User: What chemical problem does this site on the Acidovorax antitoxin Xre/MbcA/ParS toxin-binding domain-containing protein pose for a nanobody? Both chains are numbered sequentially.

Target: MNRHSESPENVPTPSHANADTKLDTAVTERTLLQRDLFLRAAEVFGSEGPMWMAKPHDLLNGKSPKEHATNEAGCSKVRQILNSIEYGGVV

Starting nanobody: EVQLQASGGGLVQAGGSLRLSCAASRSTFPIIRDGWYRQAPGKQRELVASINLKGRLNYPDSVKGRFAISRDNAENTVYLQMNSLKPEDTAVYYCNTRDSNFRDFWGQGTQVTVSS

Co-folded model of the target and the binder:
Amino acid sequence: MNRHSESPENVPTPSHANADTKLDTAVTERTLLQRDLFLRAAEVFGSEGPMWMAKPHDLLNGKSPKEHATNEAGCSKVRQILNSIEYGGVV
Amino acid sequence: EVQLQASGGGLVQAGGSLRLSCAASRSTFPIIRDGWYRQAPGKQRELVASINLKGRLNYPDSVKGRFAISRDNAENTVYLQMNSLKPEDTAVYYCNTRDSNFRDFWGQGTQVTVSS
């Protein structure tokens, strides 16, 4: 009589937390990108960095850099502006 | 909103020197770049020197090694030292300031005439 048993730690059925995990990952990614932008602004402007991030900009259709930086595309635009300010003409 | 006043132009012999000054009023937004431009009759306005907020300098080859831009933040004043002047440097010189909202402000200009 031979019985082969698979490991009992066969993973549980798919977790219903997948949607929450993807949301938490997206919020975490946005938070990290925005924090990185604040650090970058401080490198460029020093103590005026937070103020620059909070002030409206014509290039952002009247949004502040902070208001604009809600997704990867918005963060990328703000970073391009900071790079252009620091290095001149780099897009 | 930024008012710029350029001064220090005049007539000078070839090989001479001049120092231009550009006094600026206060700005609501941080200034990210100051520059000097020139325009000779019948020509397009061209960059002569720029300095950004981090102190990076830019000069076209036509003036590199002869001209030097500097900034005095305490006086809100930008300078252009022009050495070894040539007749082709004859132009109206304009200062420019760009703020962090990418708005450009211009001075009235000062005439530099270099005689041979």

Reply: The nanobody must cover greasy side chains while accommodating charged neighbors. The target's helices present V44, F45, W52, I81 and I85, with acidic E43 and E86 nearby, and a loop adds K55, H57, D58 and L59. All structures and binding effects here are computed estimates that experiments would have to confirm. Each candidate is compared with the parent sequence, the best design so far.

User: Does L to V at position 53, in CDR2, strengthen the predicted hold on the target?

Reply: No, predicted binding stays roughly where it was. Binder L53 lies against target V44, F45 and I85, while the shorter valine reaches only V44. Binder K54 gains contact with target E86, which may compensate. Leucine stays.

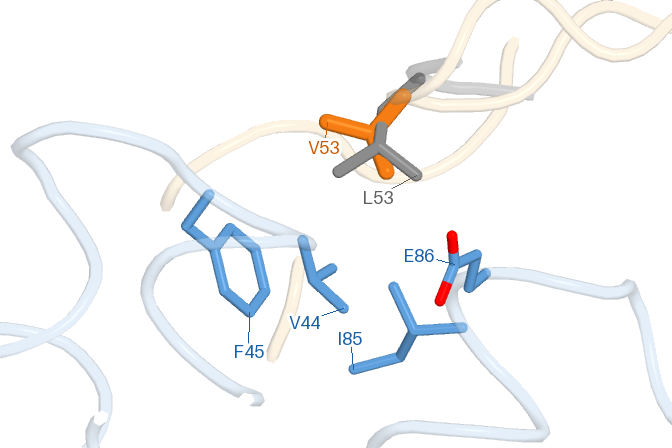
L to V at position 53 beside target V44, F45, I85 and E86, with the old side chain gray, the new one orange and target residues blue. Each close-up shows one of several predicted models, with close polar atoms joined by dashes; a bond that most other predictions lack is treated as absent in the text.

User: For F to A at position 29, in CDR1, which way does predicted binding move?

Reply: Upward: it is predicted to improve. Binder F29 rests on target K55, whereas alanine makes no lasting contact. Losing a contact doesn't explain the gain, though removing the ring might let the loop settle more comfortably. A29 joins the parent sequence.

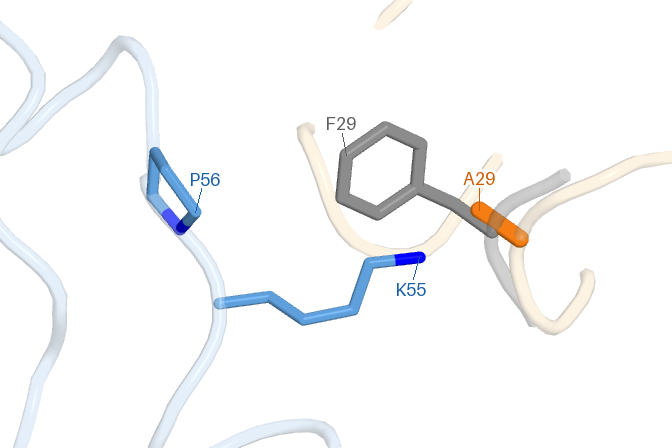
F to A at position 29, with target K55 and P56.

User: Is a candidate with L to F at position 53 and F to L at position 102 worse than the parent sequence?

Reply: Yes, its predicted binding is far worse. In the parent sequence, L53 and CDR3's F102 meet at target I85, with F102 also covering target L59 and I81. The swap yields no reliable bound arrangement. Shape probably matters as well as greasiness, but neither edit can be singled out.

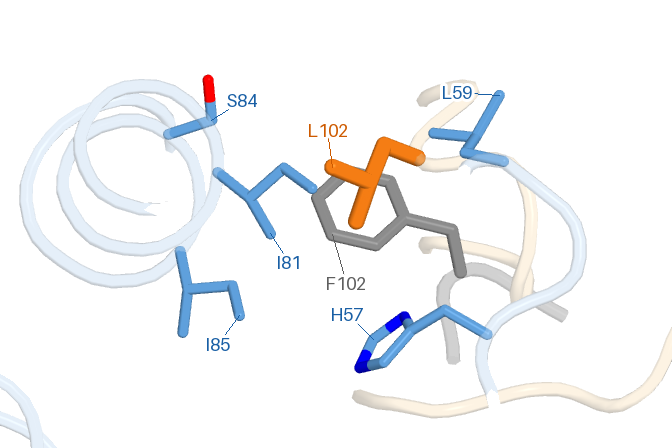
F to L at position 102, with target L59, I81 and I85.

User: With R to Y at position 33, in CDR1, would the nanobody lose grip?

Reply: Yes, its modelled grip would loosen greatly. Binder R33 has no persistent target contact. Tyrosine reaches target G89 and V90, while binder L47 picks up target V90 and binder F102 picks up target S84. These additions don't explain the decline; arginine may support the nanobody's own loops.

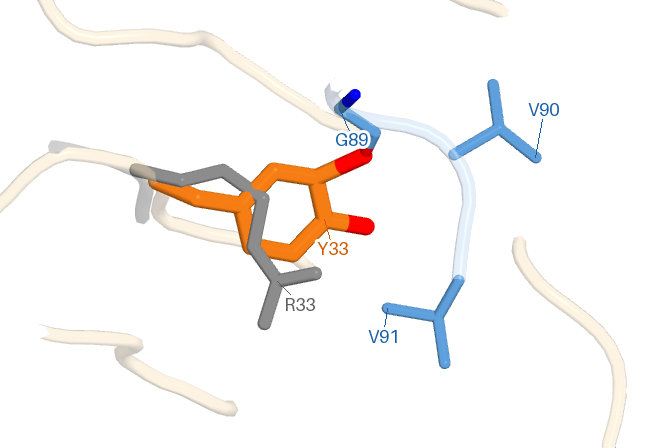
R to Y at position 33, with target G89, V90 and V91.

User: Do R to N at position 33 and R to S at position 103 strengthen the hold?

Reply: No, predicted binding gets weaker. Neither residue at 33 steadily touches the target, and serine loses binder R103's faint contact with target D58. Removing two positive charges could reduce attraction to this acid-bearing site, though their shares are unknown.

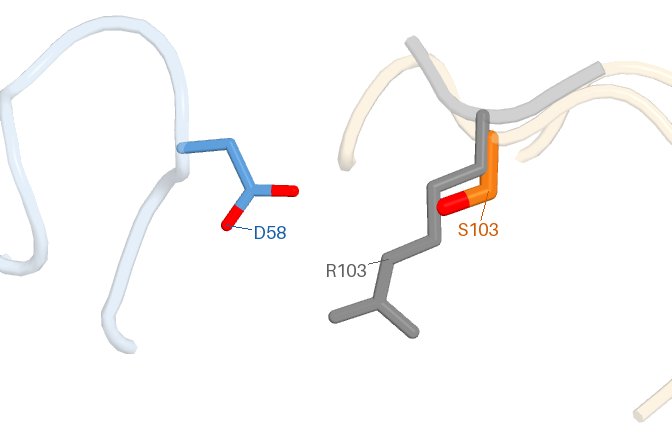
R to S at position 103, with target D58.

User: What direction does binding take with D to T at position 99, in CDR3?

Reply: Downward: it is predicted to deteriorate. Neither side chain has a stable target contact, so the cause is unclear, perhaps a change in loop shape or charge. The parent sequence keeps D99.

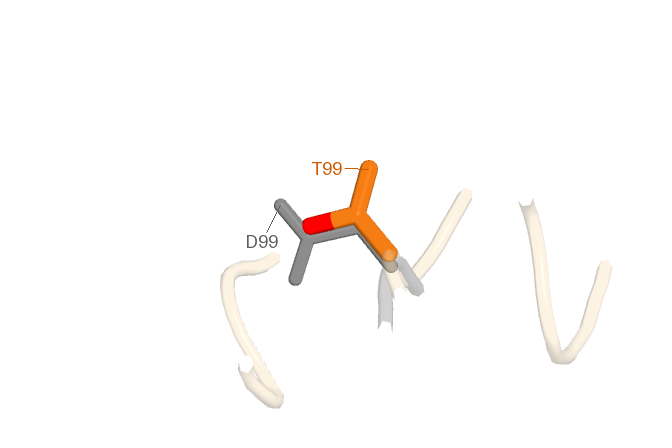
D to T at position 99, with no target residue near enough to draw.

User: Is the candidate with L to Y at position 53 a worse binder?

Reply: Yes, far worse by prediction. Leucine's fit against target V44, F45 and I85 gives way to a complex that cannot be modelled with confidence. Since valine is tolerated, the likely problem is forcing a large ring and its hydroxyl into a snug, nonpolar spot.

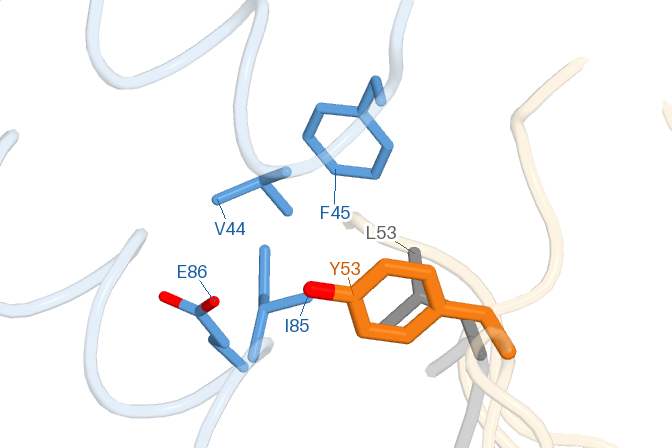
L to Y at position 53, with target V44, F45 and I85.

User: Would D to T at position 99 together with S to D at position 100 loosen the grip?

Reply: No, the predicted grip would tighten. Binder S100 touches target F45 and hydrogen-bonds through its backbone to target W52 and H57. Aspartate gives up F45 and keeps the H57 bond, while lying against W52 and hydrogen-bonding to it. A carboxylate is a good partner for tryptophan's ring NH. Binder K54 also gains a salt bridge with target E86, and binder F102 reaches target S84.

T99 still makes no steady contact and is unfavorable alone, so D100 appears to drive the gain, at least alongside T99. Both enter the parent sequence.

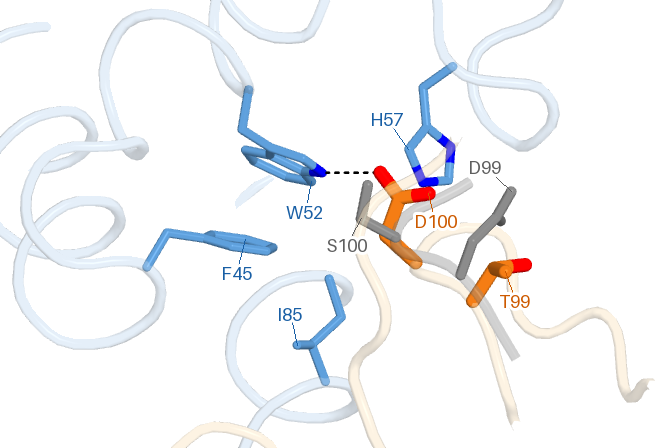
S to D at position 100 and D to T at position 99, with target F45, W52 and H57.

User: Do N to F at position 52 and D to I at position 100 strengthen the hold?

Reply: No, predicted binding gets much weaker, with no trustworthy docked structure. In the parent sequence, N52 hydrogen-bonds to the backbone of target E86, and D100 to target W52. Neither replacement side chain can make such bonds, so either edit or both could be responsible.

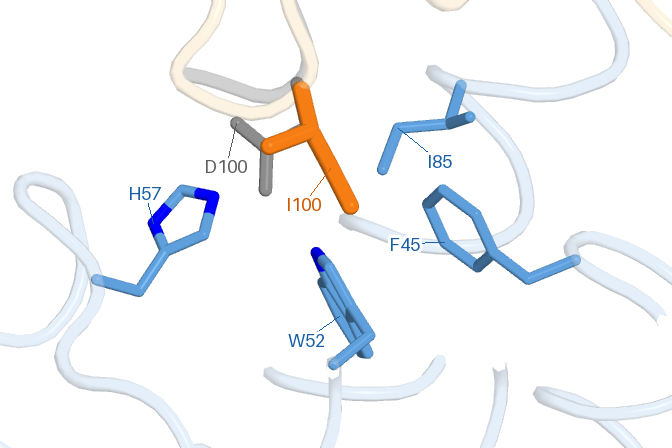
D to I at position 100, laid onto the earlier design's pose, with target F45, W52 and H57.

User: Which way does binding go with D to G at position 100?

Reply: Downward, according to the prediction. Glycine makes backbone hydrogen bonds to target W52 and H57 but has no side chain to rest against W52. Binder F102 trades target S84 for H57, binder N101 stops nestling against target D58, and binder K54 loses its salt bridge. Aspartate seems to help position the wider interface, so it stays.

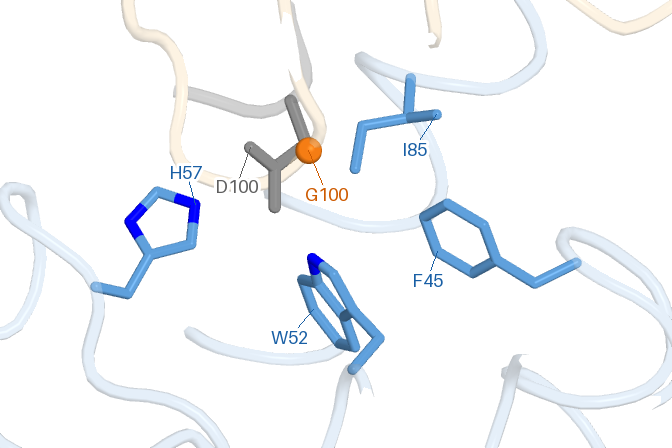
D to G at position 100, with target W52 and H57.

User: Is a candidate with L to M at position 53 and D to N at position 100 worse than the parent sequence?

Reply: Yes, it is predicted to bind far worse, and its placement is uncertain. Methionine puts a longer, unbranched chain at the target's V44, F45 and I85 patch, while asparagine removes the charge beside target W52. Both look conservative, and their effects can't be separated.

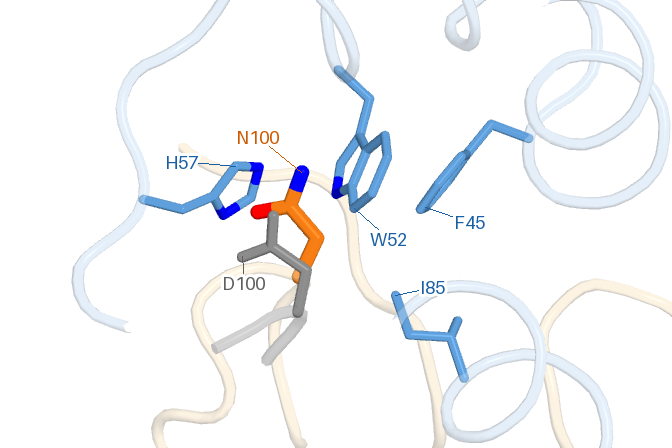
D to N at position 100, with target F45, W52 and H57.

User: Would N to S at position 101, in CDR3, cost any grip?

Reply: No, the expected grip stays about the same. Binder N101 touches and hydrogen-bonds to target D58, while serine only grazes target H57 and D58. That exposed bond may be worth little, since water competes for it. The parent sequence is unchanged.

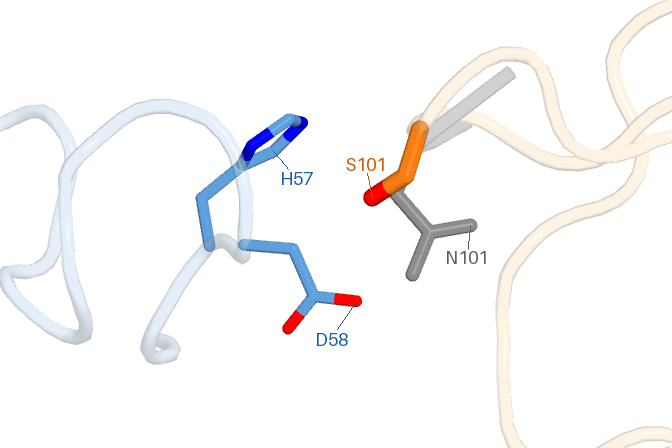
N to S at position 101, with target H57 and D58.

User: Do T to Y at position 28 and N to R at position 101 strengthen the hold?

Reply: No, computed binding gets much weaker. Binder Y28, like threonine, just brushes target K55. Binder R101 replaces asparagine's contacts with a salt bridge to target D58 and a hydrogen bond to target P56's backbone. These attractive-looking contacts leave the loss unexplained, and neither edit is isolated.

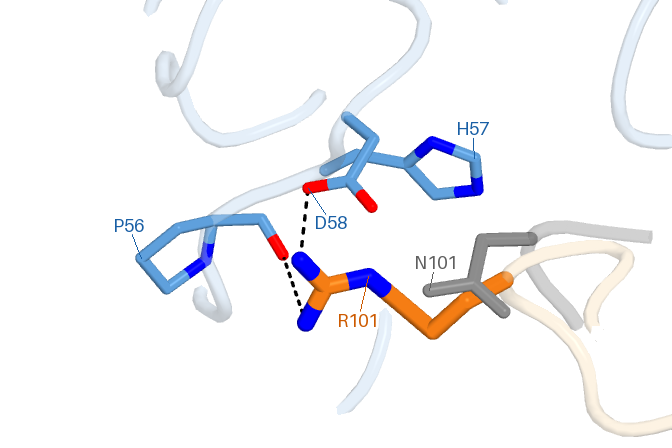
N to R at position 101, with target P56, H57 and D58.

User: For T to R at position 28 with K to Q at position 54, what is the direction of change?

Reply: Sharply downward in predicted binding. Binder R28 loses the light touch on target K55. Binder Q54 keeps lysine's hydrogen bond to target E43's backbone but loses the packing and salt bridge with target E86. Binder L53 also slips off target V44 and I85, and binder N101 loses its packing against target D58. Lysine's charge plausibly steadies CDR2, though R28 may share responsibility.

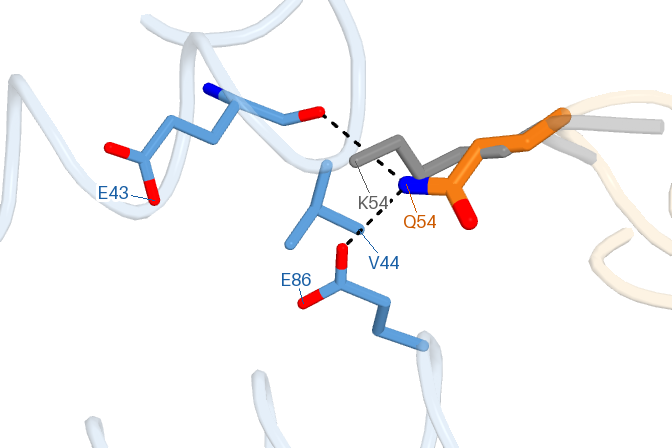
K to Q at position 54, with target E43, V44 and E86.

User: Is the candidate with L to Y at position 53 and R to N at position 103 a worse binder?

Reply: Yes, far worse in the model, with no dependable bound position. Tyrosine again replaces the leucine that fits target V44, F45 and I85, which could suffice given its result alone. That obscures any effect of replacing binder R103, which only skims target D58.

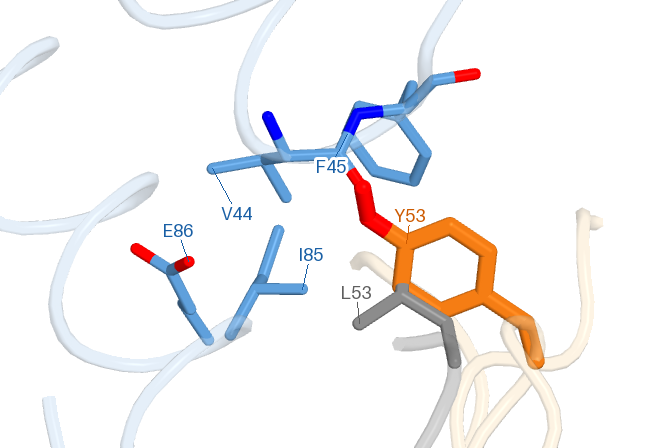
L to Y at position 53, with target V44, F45 and I85.

User: With N to Q at position 101, would the grip loosen?

Reply: No, it is predicted to tighten. Asparagine engages target D58, whereas glutamine lies against both target H57 and D58 and hydrogen-bonds to D58's backbone. Its extra methylene probably lets the amide follow this loop more closely. Q101 joins the parent sequence.

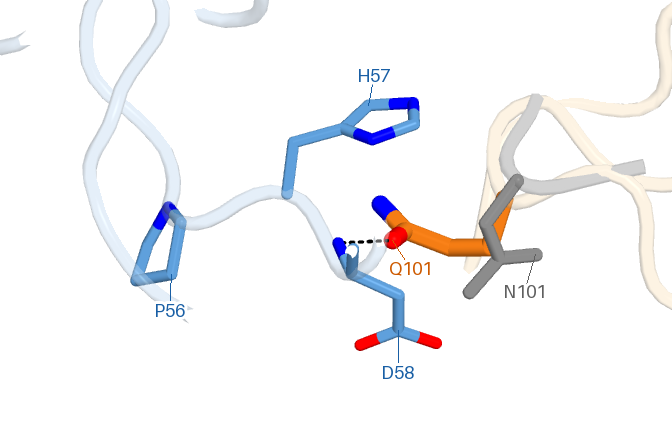
N to Q at position 101, with target P56, H57 and D58.

User: Do T to L at position 28 and I to L at position 32 strengthen the hold?

Reply: No, predicted binding gets much weaker. Neither residue at 28 makes steady contact. Binder I32 spans target F45 and I85, but leucine keeps only I85. Binder L53 also loses target F45, binder N52 its bond to target E86, and binder R56 its contact with target Y87. Altered branching at 32 may unsettle neighboring CDR2, although L28 could contribute. Neither edit is kept.

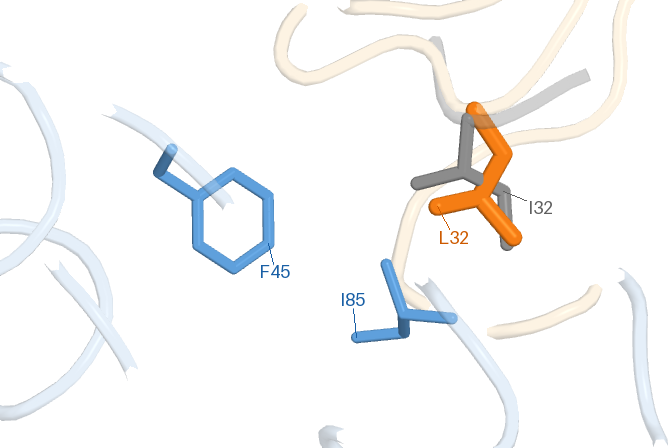
I to L at position 32, with target F45 and I85.

User: Which design comes out best overall?

Reply: The one with F to A at position 29, D to T at position 99, S to D at position 100 and N to Q at position 101. Its predicted binding is far better than the starting nanobody's, and its interface is modelled with confidence.

Final nanobody: EVQLQASGGGLVQAGGSLRLSCAASRSTAPIIRDGWYRQAPGKQRELVASINLKGRLNYPDSVKGRFAISRDNAENTVYLQMNSLKPEDTAVYYCNTRTDQFRDFWGQGTQVTVSS

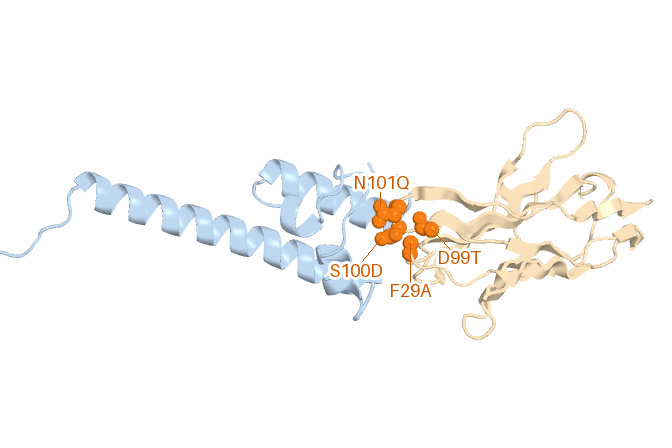
The whole final complex, with the target pale blue, the binder pale orange and side chains that differ from the start as orange spheres.

User: What does this target want from a binder?

Reply: The predictions favor a closely fitted nonpolar center. Binder P30, I32 and L53 cover target F45, with L53 also reaching target V44 and I85, while aromatic binder F102 spans target H57, L59, S84 and I85. Position 53 suits a compact, branched side chain.

Around that center, they favor aspartate at binder 100 for target W52, paired with T99, and glutamine at binder 101 along target H57 and D58. The best design also retains N52 for target E86's backbone, positively charged K54 for E86's side chain and R56 against target Y87, though none is tested alone. Away from the contacts, alanine is preferred to phenylalanine at binder 29, and arginine is worth keeping at binder 33.

The predictions argue against tyrosine at binder 33 or 53, glycine at 100, and threonine at 99 without D100. They also caution against judging an edit by added contacts or chemical resemblance alone.